Antibody mutations against a Bartonella DUF1320 protein

The helical site on this DUF1320 domain-containing protein from Bartonella posed a mixed chemical problem. Leucine, methionine and aromatic side chains offered nonpolar surface to bury, but among them lay charged and amide groups, which need new hydrogen-bond partners when a binder displaces their water.

Target sequence: MAYASKRLIEELWGADFLSDLCGVDEHSDPVLLRKAIDLALNQASGEIDVHLSHRYCVPIAGQPAALSMICVNIAVYNLAIRHTALTTTIEDRYKQAVDLLKRIGEGKAGLGVDEPKIMSEDGPVRDGAFFHAKPRLMGR

Starting antibody Fv: VH: QVQLVQSGAEVKKPGASVKVSCKAFGYTSLNYSIHWVRQAPGQGLEWVGWIKMKNGNTRYAQKFQGRVTMTRDTSISTAYMELSRLRSDDTAVYYCARAPSYGYKLFDSWGQGTMVTVSS VL: DIQMTQSPSSVSASVGDRVTIACQASQYISYNLNWYQQRPGKAPQLLIYAVIFLQSGVPSRFSGSGSGTDFTLTINSLQPEDFATYYCQQGYKDPVTFGGGTKLEIK

Folding the sequences together gives this model.
């Protein structure tokens, strides 16, 4: 299972972004495009797991927001490389995502995994407080 | 290195117009928007609108619709904001800021600001 | 329009303290939340984008969290150069809107 989705990419990068990045035209097969996007998301999720496997049991449960966002930027980078569409913006955001991922894997940043009681149409969203940045030091 | 350099401070009377320029250095493409954000003395940030450098399309905050005009000259990588029928409550620092065409709507570069003072 | 509500409006803290600033959107904005630092007399500078990503050159003592409507900026081990006003900004829908700002004063 991937840490992010095509929909999240579109929410963050724009509705037309993936079509423009991948060079979609009238001859493009939409099934093949979807498979390429899913592969990029799965490959990004695998890269995340490699960085986290020393410190955490992977894959990480609960869809932590940090990993979803890291997954988006890694997947976009991988798609840009494949389609020779890499820009400085995409590359910088990839590096920043990998830097954060390394800090999480080293224990210098937390995941913040929690189950909020507040329901939304997209599932539970943690309300307001972020108090789990340091629980790993407690061993609990 | 990306840099935005704005025109100098302006002192205007009520009813006049002001035109602020924002020149971009270090960009090799037109795939960005210039946003204008103002800050009255001691106050927070207020969005005025944006212009896309590539095609000149604009979007203005409703508060400024009819009083603001944003233009650009791509040959010198410069965006302009003109605000007309000035009032004393238009006194503020006016910033230009760059947003990429794709990705998050964020302002990764800011001009130094242009103080516009409207006084009788 | 999406209202962005910051709290507190000001805070005084000592060097080495941990400071937390809250930002709440009036409606869902996904992860389209950015943080800016504005030092006195200077233009704002991008600090964090998309809730969690540090802009280049930003120290790791800064971190962000949240999603949907509720977001937090945290400064661990406050330094003298962190004296500034902090703004959140949503990029989900036009018009772009900012929080009211949080002034951080170092004692």
């Amino acid at each position: 299972m991937a840490y992010a989705s095509k929909r999240l990419i579109e929410e963050l990068w724009g509705a037309d972004f993936l079509s423009d990045l991948c060079g979609v035209d009238e001859h493009s097969d939409p099934v093949l495009l979807r498979k390429a996007i899913d592969l990029a998301l799965n490959q990004a999720s695998g890269e995340i797991d490699v960085h986290l496997s020393h410190r955490y049991c992977v894959p990480i449960a609960g869809q932590p927001a940090a990993l979803s966002m890291i997954c988006v930027n890694i997947a976009v980078y991988n798609l840009a490389i494949r389609h020779t569409a890499l820009t400085t913006t995409i590359e910088d955001r990839y590096k920043q995502a990998v830097d954060l991922l390394k800090r999480i894997g080293e224990g210098k940043a937390g995941l913040g995994v929690d189950e909020p009681k507040i329901m939304s149409e997209d599932g539970p969203v943690r309300d307001g407080a972020f108090f789990h940045a340091k629980p790993r030091l407690m061993g609990r | 290195q990306v840099q935005l350099v704005q025109s100098g401070a302006e002192v205007k009377k009520p009813g006049a117009s002001v035109k602020v320029s924002c020149k971009a250095f270090g960009y090799t493409s037109l795939n960005y928007s210039i946003h204008w954000v103002r800050q009255a003395p001691g106050q927070g940030l207020e969005w005025v609108g944006w212009i896309k450098m590539k095609n000149g399309n604009t979007r203005y905050a409703q508060k400024f619709q009819g009083r603001v005009t944003m233009t650009r000259d791509t040959s010198i990588s410069t965006a302009y904001m003109e605000l007309s029928r000035l009032r004393s409550d238009d006194t503020a620092v006016y910033y230009c800021a760059r947003a990429p065409s794709y990705g998050y709507k964020l302002f990764d570069s800011w001009g130094q600001g242009t103080m516009v003072t409207v006084s009788s | 329009d999406i209202q962005m509500t910051q709290s507190p409006s000001s805070v005084s803290a000592s060097v080495g303290d941990r400071v937390t600033i809250a930002c709440q959107a009036s409606q869902y904005i996904s992860y389209n939340l950015n943080w800016y630092q504005q030092r006195p007399g200077k233009a704002p500078q991008l600090l964090i984008y998309a809730v969690i990503f540090l802009q280049s050159g930003v120290p790791s003592r800064f971190s962000g969290s949240g999603s949907g409507t509720d977001f937090t900026l945290t400064i661990n081990s406050l330094q003298p150069e962190d004296f500034a006003t902090y703004y959140c900004q949503q990029g989900y829908k036009d018009p772009v809107t900012f929080g009211g700002g949080t002034k951080l004063e170092i004692k």

HC and LC mark the antibody's heavy and light chains, each numbered sequentially. The starting design reached the target through CDR-H3, CDR-L1, CDR-L2 and nearby LC framework. Each step mutated the template, the best design so far, and was judged against it. All structures and outcomes were computed, not measured by experiment.

Step 1. Should LC Asn32Glu be made, the prediction ran, recognition of the target would deteriorate sharply. This CDR-L1 asparagine had hydrogen-bonded to the backbone of target Glu11. A glutamate side chain cannot donate such a bond and would bring negative charge near another acid, though the variant had no reliable pose in which to check this.

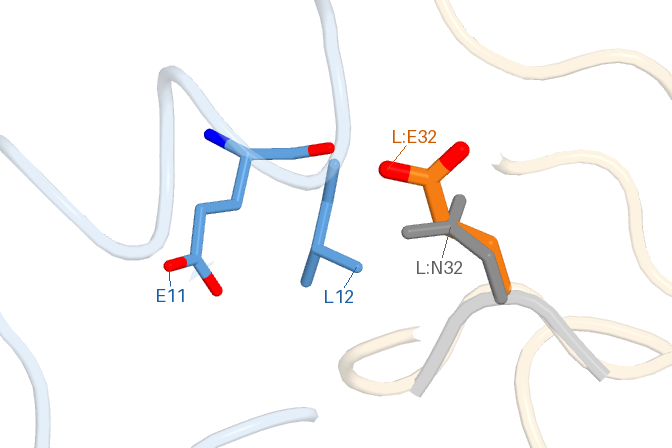
LC Asn32Glu is laid onto the template's pose near target Glu11 and Leu12, with the old side chain gray, the new one orange and target residues blue. The close-ups each come from a single predicted structure, whose polar contacts are dashed; the text follows the consensus of the predictions, so the two can differ.

Step 2. With LC Asn32Tyr, the antibody ranked far below the template in predicted binding. Its placement was again uncertain. A bulky ring may simply not have fitted where the small amide had met the backbone of target Glu11.

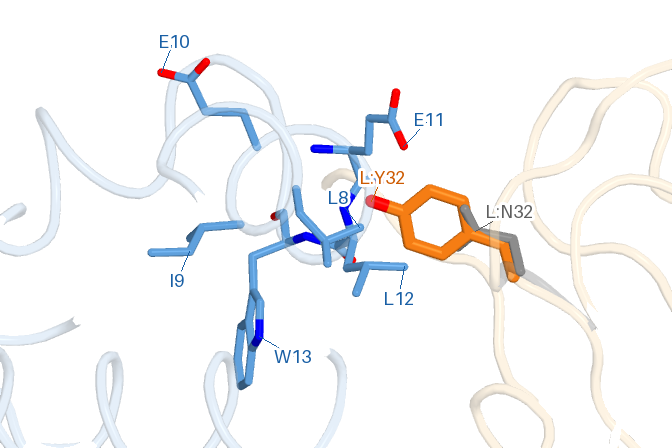
LC Asn32Tyr is laid onto the template's pose beside target residues Leu8 through Trp13.

Step 3. The LC Leu54Val variant seemed, as modelled, to bind about as strongly as the template. The CDR-L2 leucine had only grazed target Gln96 and Arg103, and the shorter valine still brushed Gln96. There was probably little to lose at so peripheral a position, and leucine stayed.

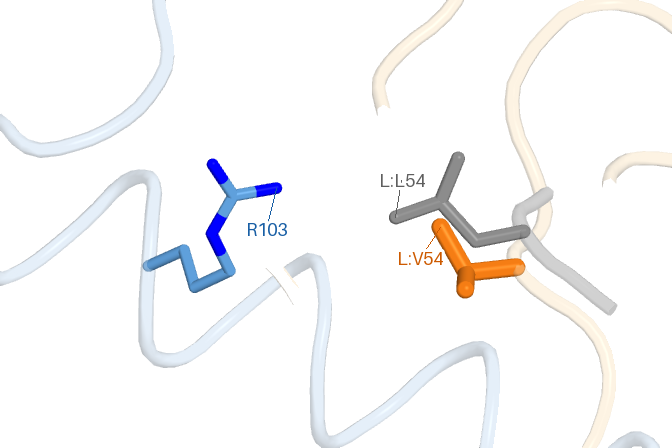
LC Leu54Val is shown with target Arg103.

Step 4. Once HC Ser101Asn was made, predicted recognition improved. Neither serine nor asparagine at this CDR-H3 position held a steady contact with the target, so the contacts did not explain the gain. The mutation entered the template.

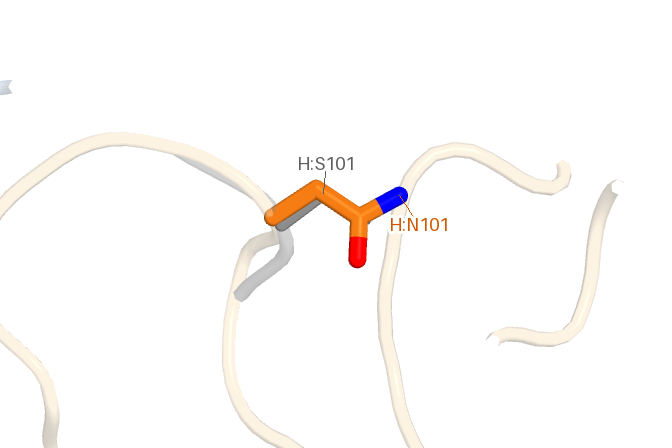
HC Ser101Asn is shown with no target residue near enough to draw.

Step 5. With LC Asn32Pro, the design fell far below the template in computed binding. In this template the asparagine only skimmed target Glu11 and Leu12. Proline made no lasting contact, although LC Tyr31 gained packing against target Leu8 and Leu12. Proline restricts the backbone and may have distorted CDR-L1. Taken with glutamate and tyrosine, it suggested that asparagine mattered for its fit in the loop, beyond any single hydrogen bond.

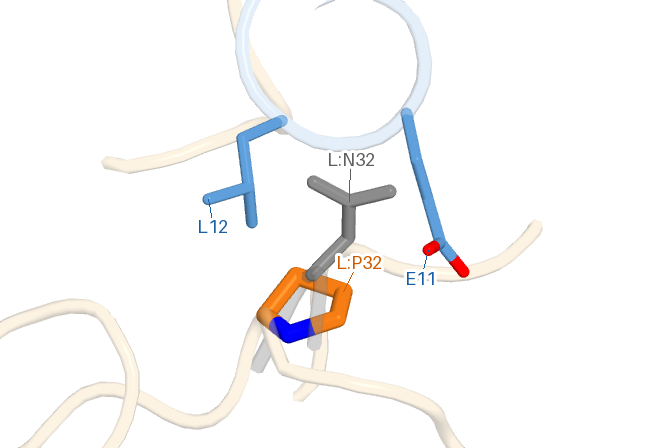
LC Asn32Pro appears beside target Glu11 and Leu12.

Step 6. The HC Gly103Pro variant appeared in the model to bind much less strongly than the template. Glycine had joined CDR-H3 to target Trp13 through a hydrogen bond between backbones, whereas proline, which has no backbone NH, packed against Trp13 instead. HC Tyr104 lost its bond to target Asn73, and HC Tyr102 its packing on target Asp20. New contacts, including HC Tyr102 against target Trp13, apparently did not compensate.

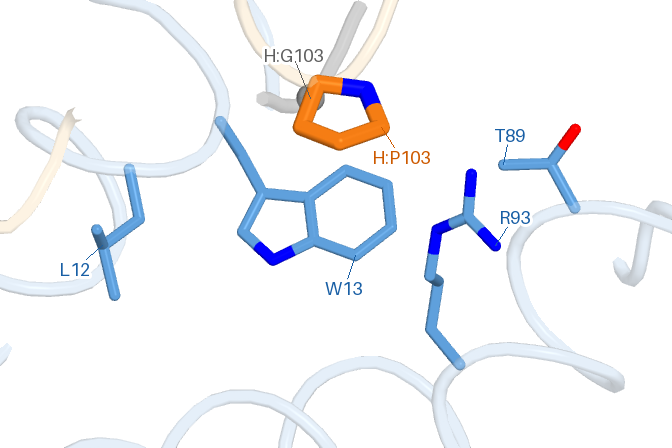
HC Gly103Pro is shown among target Leu12, Trp13, Thr89 and Arg93.

Step 7. Were LC Ser30Tyr made, recognition was expected to deteriorate greatly. The CDR-L1 serine had hydrogen-bonded to target Glu11, and the variant could not be placed with confidence. Tyrosine also carries a hydroxyl, but much farther from the backbone, so it plausibly overshot that partner.

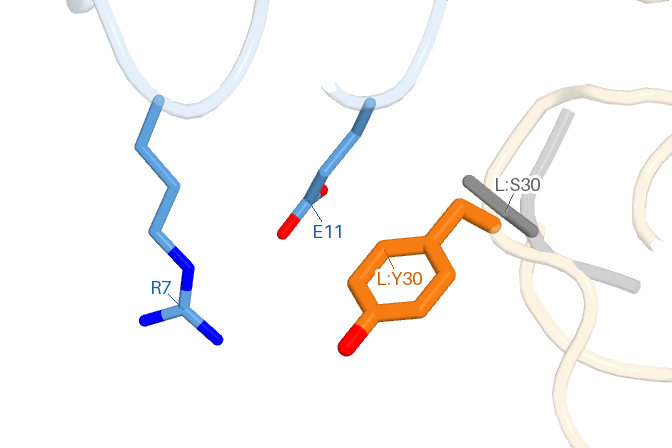
LC Ser30Tyr is drawn with target Arg7 and Glu11.

Step 8. With LC Gln55Pro, the antibody ranked above the template in predicted binding, and the mutation was carried forward. Both residues at this CDR-L2 position made only glancing contact with target Gln96. Elsewhere, LC Tyr31 gained packing on target Leu8 and Leu12, but that had also accompanied the loss in step 5. Proline may instead have steadied a useful loop shape.

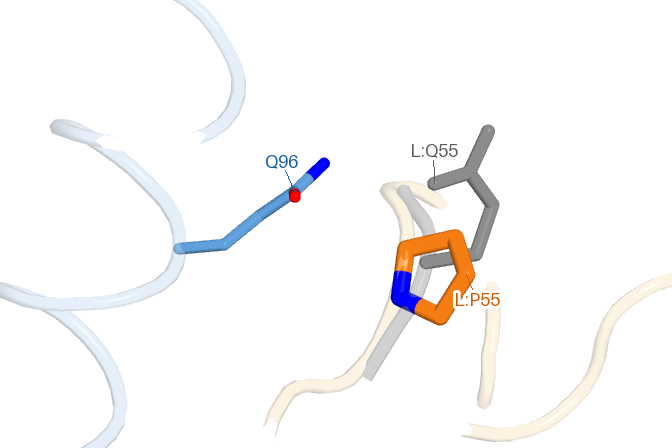
LC Gln55Pro is shown near target Gln96.

Step 9. The HC Leu106Ala variant seemed, by computation, to bind more strongly than the template, and replaced it. The CDR-H3 leucine had lightly touched target Arg93, while alanine made no steady contact. However, the HC Tyr102 backbone gained a hydrogen bond to target Arg93, and HC Tyr104 both packed against and hydrogen-bonded to target Trp13. Removing bulk perhaps let these neighbours settle closer.

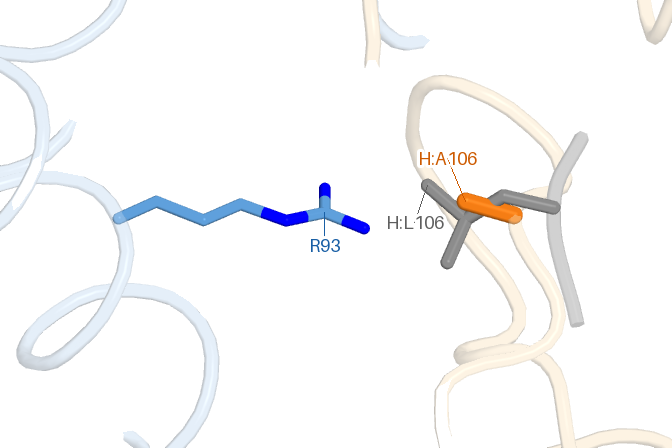
HC Leu106Ala appears with target Arg93.

Step 10. When LC Tyr49Lys was made, predicted recognition deteriorated severely. This framework tyrosine had lain against target Arg93 and Gln96 and hydrogen-bonded to the latter. Lysine kept only the hydrogen bond, and the CDR-H3 contacts gained in step 9 vanished, although the LC made new contacts with target Glu11. Losing the ring's flat surface probably hurt, as may placing a positive charge near an arginine.

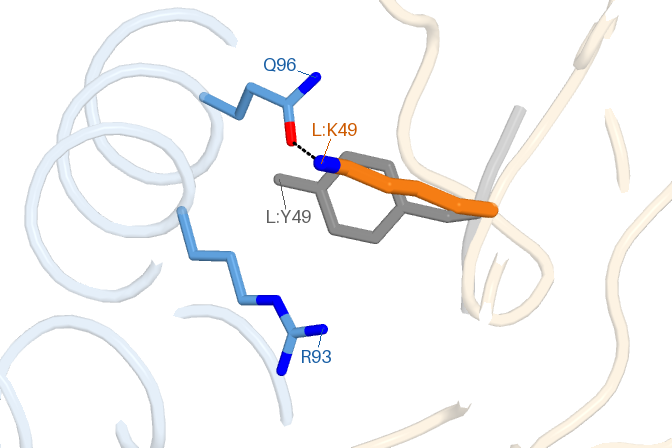
LC Tyr49Lys is shown beside target Arg93 and Gln96.

Step 11. With LC Tyr31Lys, the design ranked far beneath the template in modelled binding. The CDR-L1 tyrosine had covered target Leu12, Ala65 and Met69, and no trustworthy pose emerged for its replacement. That nonpolar patch presumably suited a broad ring better than a flexible chain whose charged tip is costly to bury.

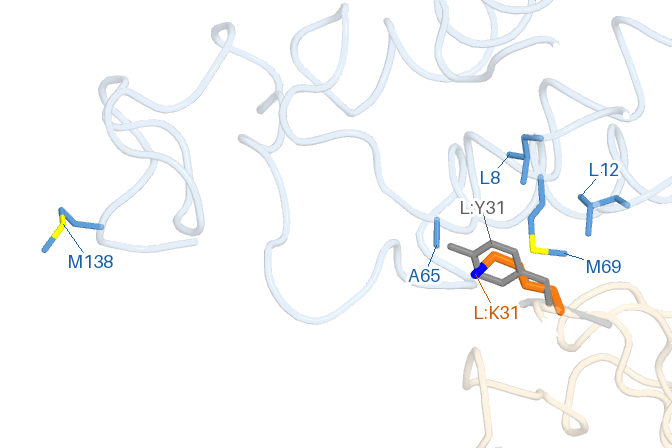
LC Tyr31Lys is drawn with target Leu8, Leu12, Ala65, Met69 and Met138.

Step 12. The LC Pro55Leu variant was predicted to bind less strongly than the template, so proline stayed. Leucine, like proline, merely brushed target Gln96. Hydrogen bonds formed from HC Arg98 to target Thr89 and from the LC Ser60 backbone to target Arg103, but those gained in step 9 were lost, as was LC Ser30 packing on target Glu11. Proline's advantage over both glutamine and leucine pointed toward backbone restraint.

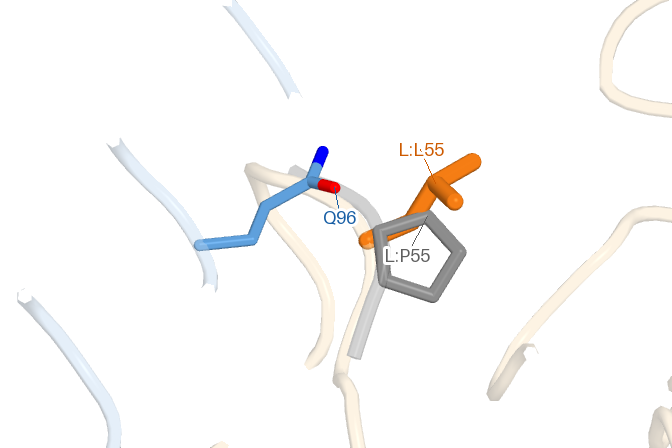
LC Pro55Leu appears near target Gln96.

Step 13. Should HC Gly103Trp be made, recognition was predicted to decline steeply. Glycine had bonded to the backbone of target Trp13, and the variant found no dependable pose. Together with the proline result, this suggested that the close approach of the backbones needed glycine's small size or conformational freedom.

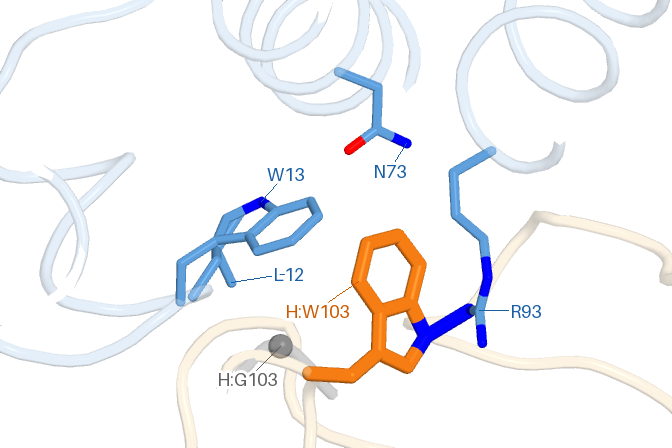
HC Gly103Trp is shown among target Leu12, Trp13, Asn73 and Arg93.

Step 14. With HC Tyr102Phe, the antibody ranked alongside the template in predicted binding. Phenylalanine kept the packing on target Phe17 and the backbone hydrogen bond to target Arg93. It lost the hydrogen bond to target Asp20 and the packing on Asp20 and Trp13, while LC Ser60 gained contact with target Arg103. The hydroxyl therefore looked dispensable, but the template kept its tyrosine.

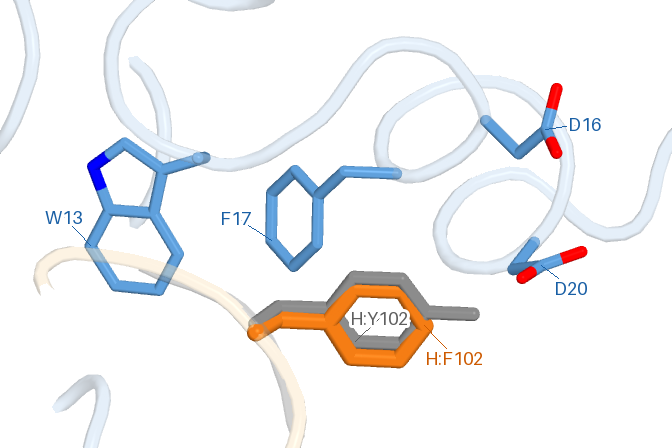
HC Tyr102Phe is drawn with target Trp13, Asp16, Phe17 and Asp20.

The best design combined HC Ser101Asn/Leu106Ala with LC Gln55Pro. It ranked far above the starting antibody in predicted binding, and its interface was modelled with moderate confidence.

Final antibody Fv: VH: QVQLVQSGAEVKKPGASVKVSCKAFGYTSLNYSIHWVRQAPGQGLEWVGWIKMKNGNTRYAQKFQGRVTMTRDTSISTAYMELSRLRSDDTAVYYCARAPNYGYKAFDSWGQGTMVTVSS VL: DIQMTQSPSSVSASVGDRVTIACQASQYISYNLNWYQQRPGKAPQLLIYAVIFLPSGVPSRFSGSGSGTDFTLTINSLQPEDFATYYCQQGYKDPVTFGGGTKLEIK

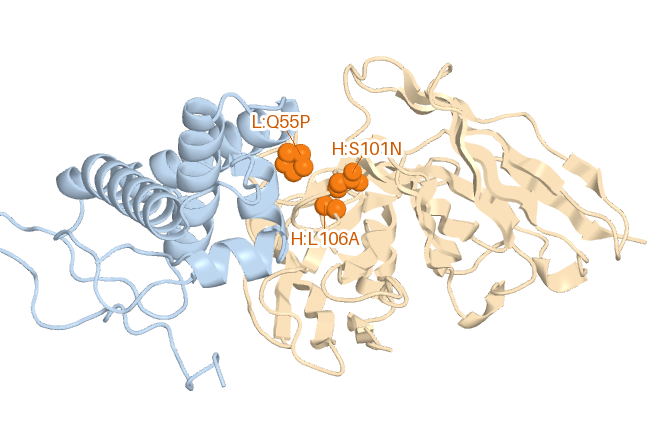
The final complex shows the target in pale blue, the antibody in pale orange and the side chains that differ from the start as orange spheres.

The predictions favored aromatic and aliphatic cover for the target's nonpolar surface. LC Tyr31 lay over target Leu12, Ala65 and Met69, while LC Ile52 and Phe53, which were never mutated, packed around target Met69 and Leu100. Rings also suited LC position 49, against target Arg93 and Gln96, and HC position 102, where tyrosine or phenylalanine met target Phe17. HC Tyr104, also untested, combined packing with hydrogen bonds to target Trp13 and Asn73.

Where the chains came close, the predictions favored small residues: HC Gly103 against the backbone of target Trp13, and neutral, polar LC Ser30 and Asn32 near target Glu11. They argued against large rings at these positions, proline at HC 103 or LC 32, glutamate at LC 32, and lysine in place of LC Tyr31 or Tyr49. The predicted gains all came from positions with little or no direct contact, favoring a binder that preserved the main contacts and supported them with asparagine at HC 101, alanine at HC 106 and proline at LC 55.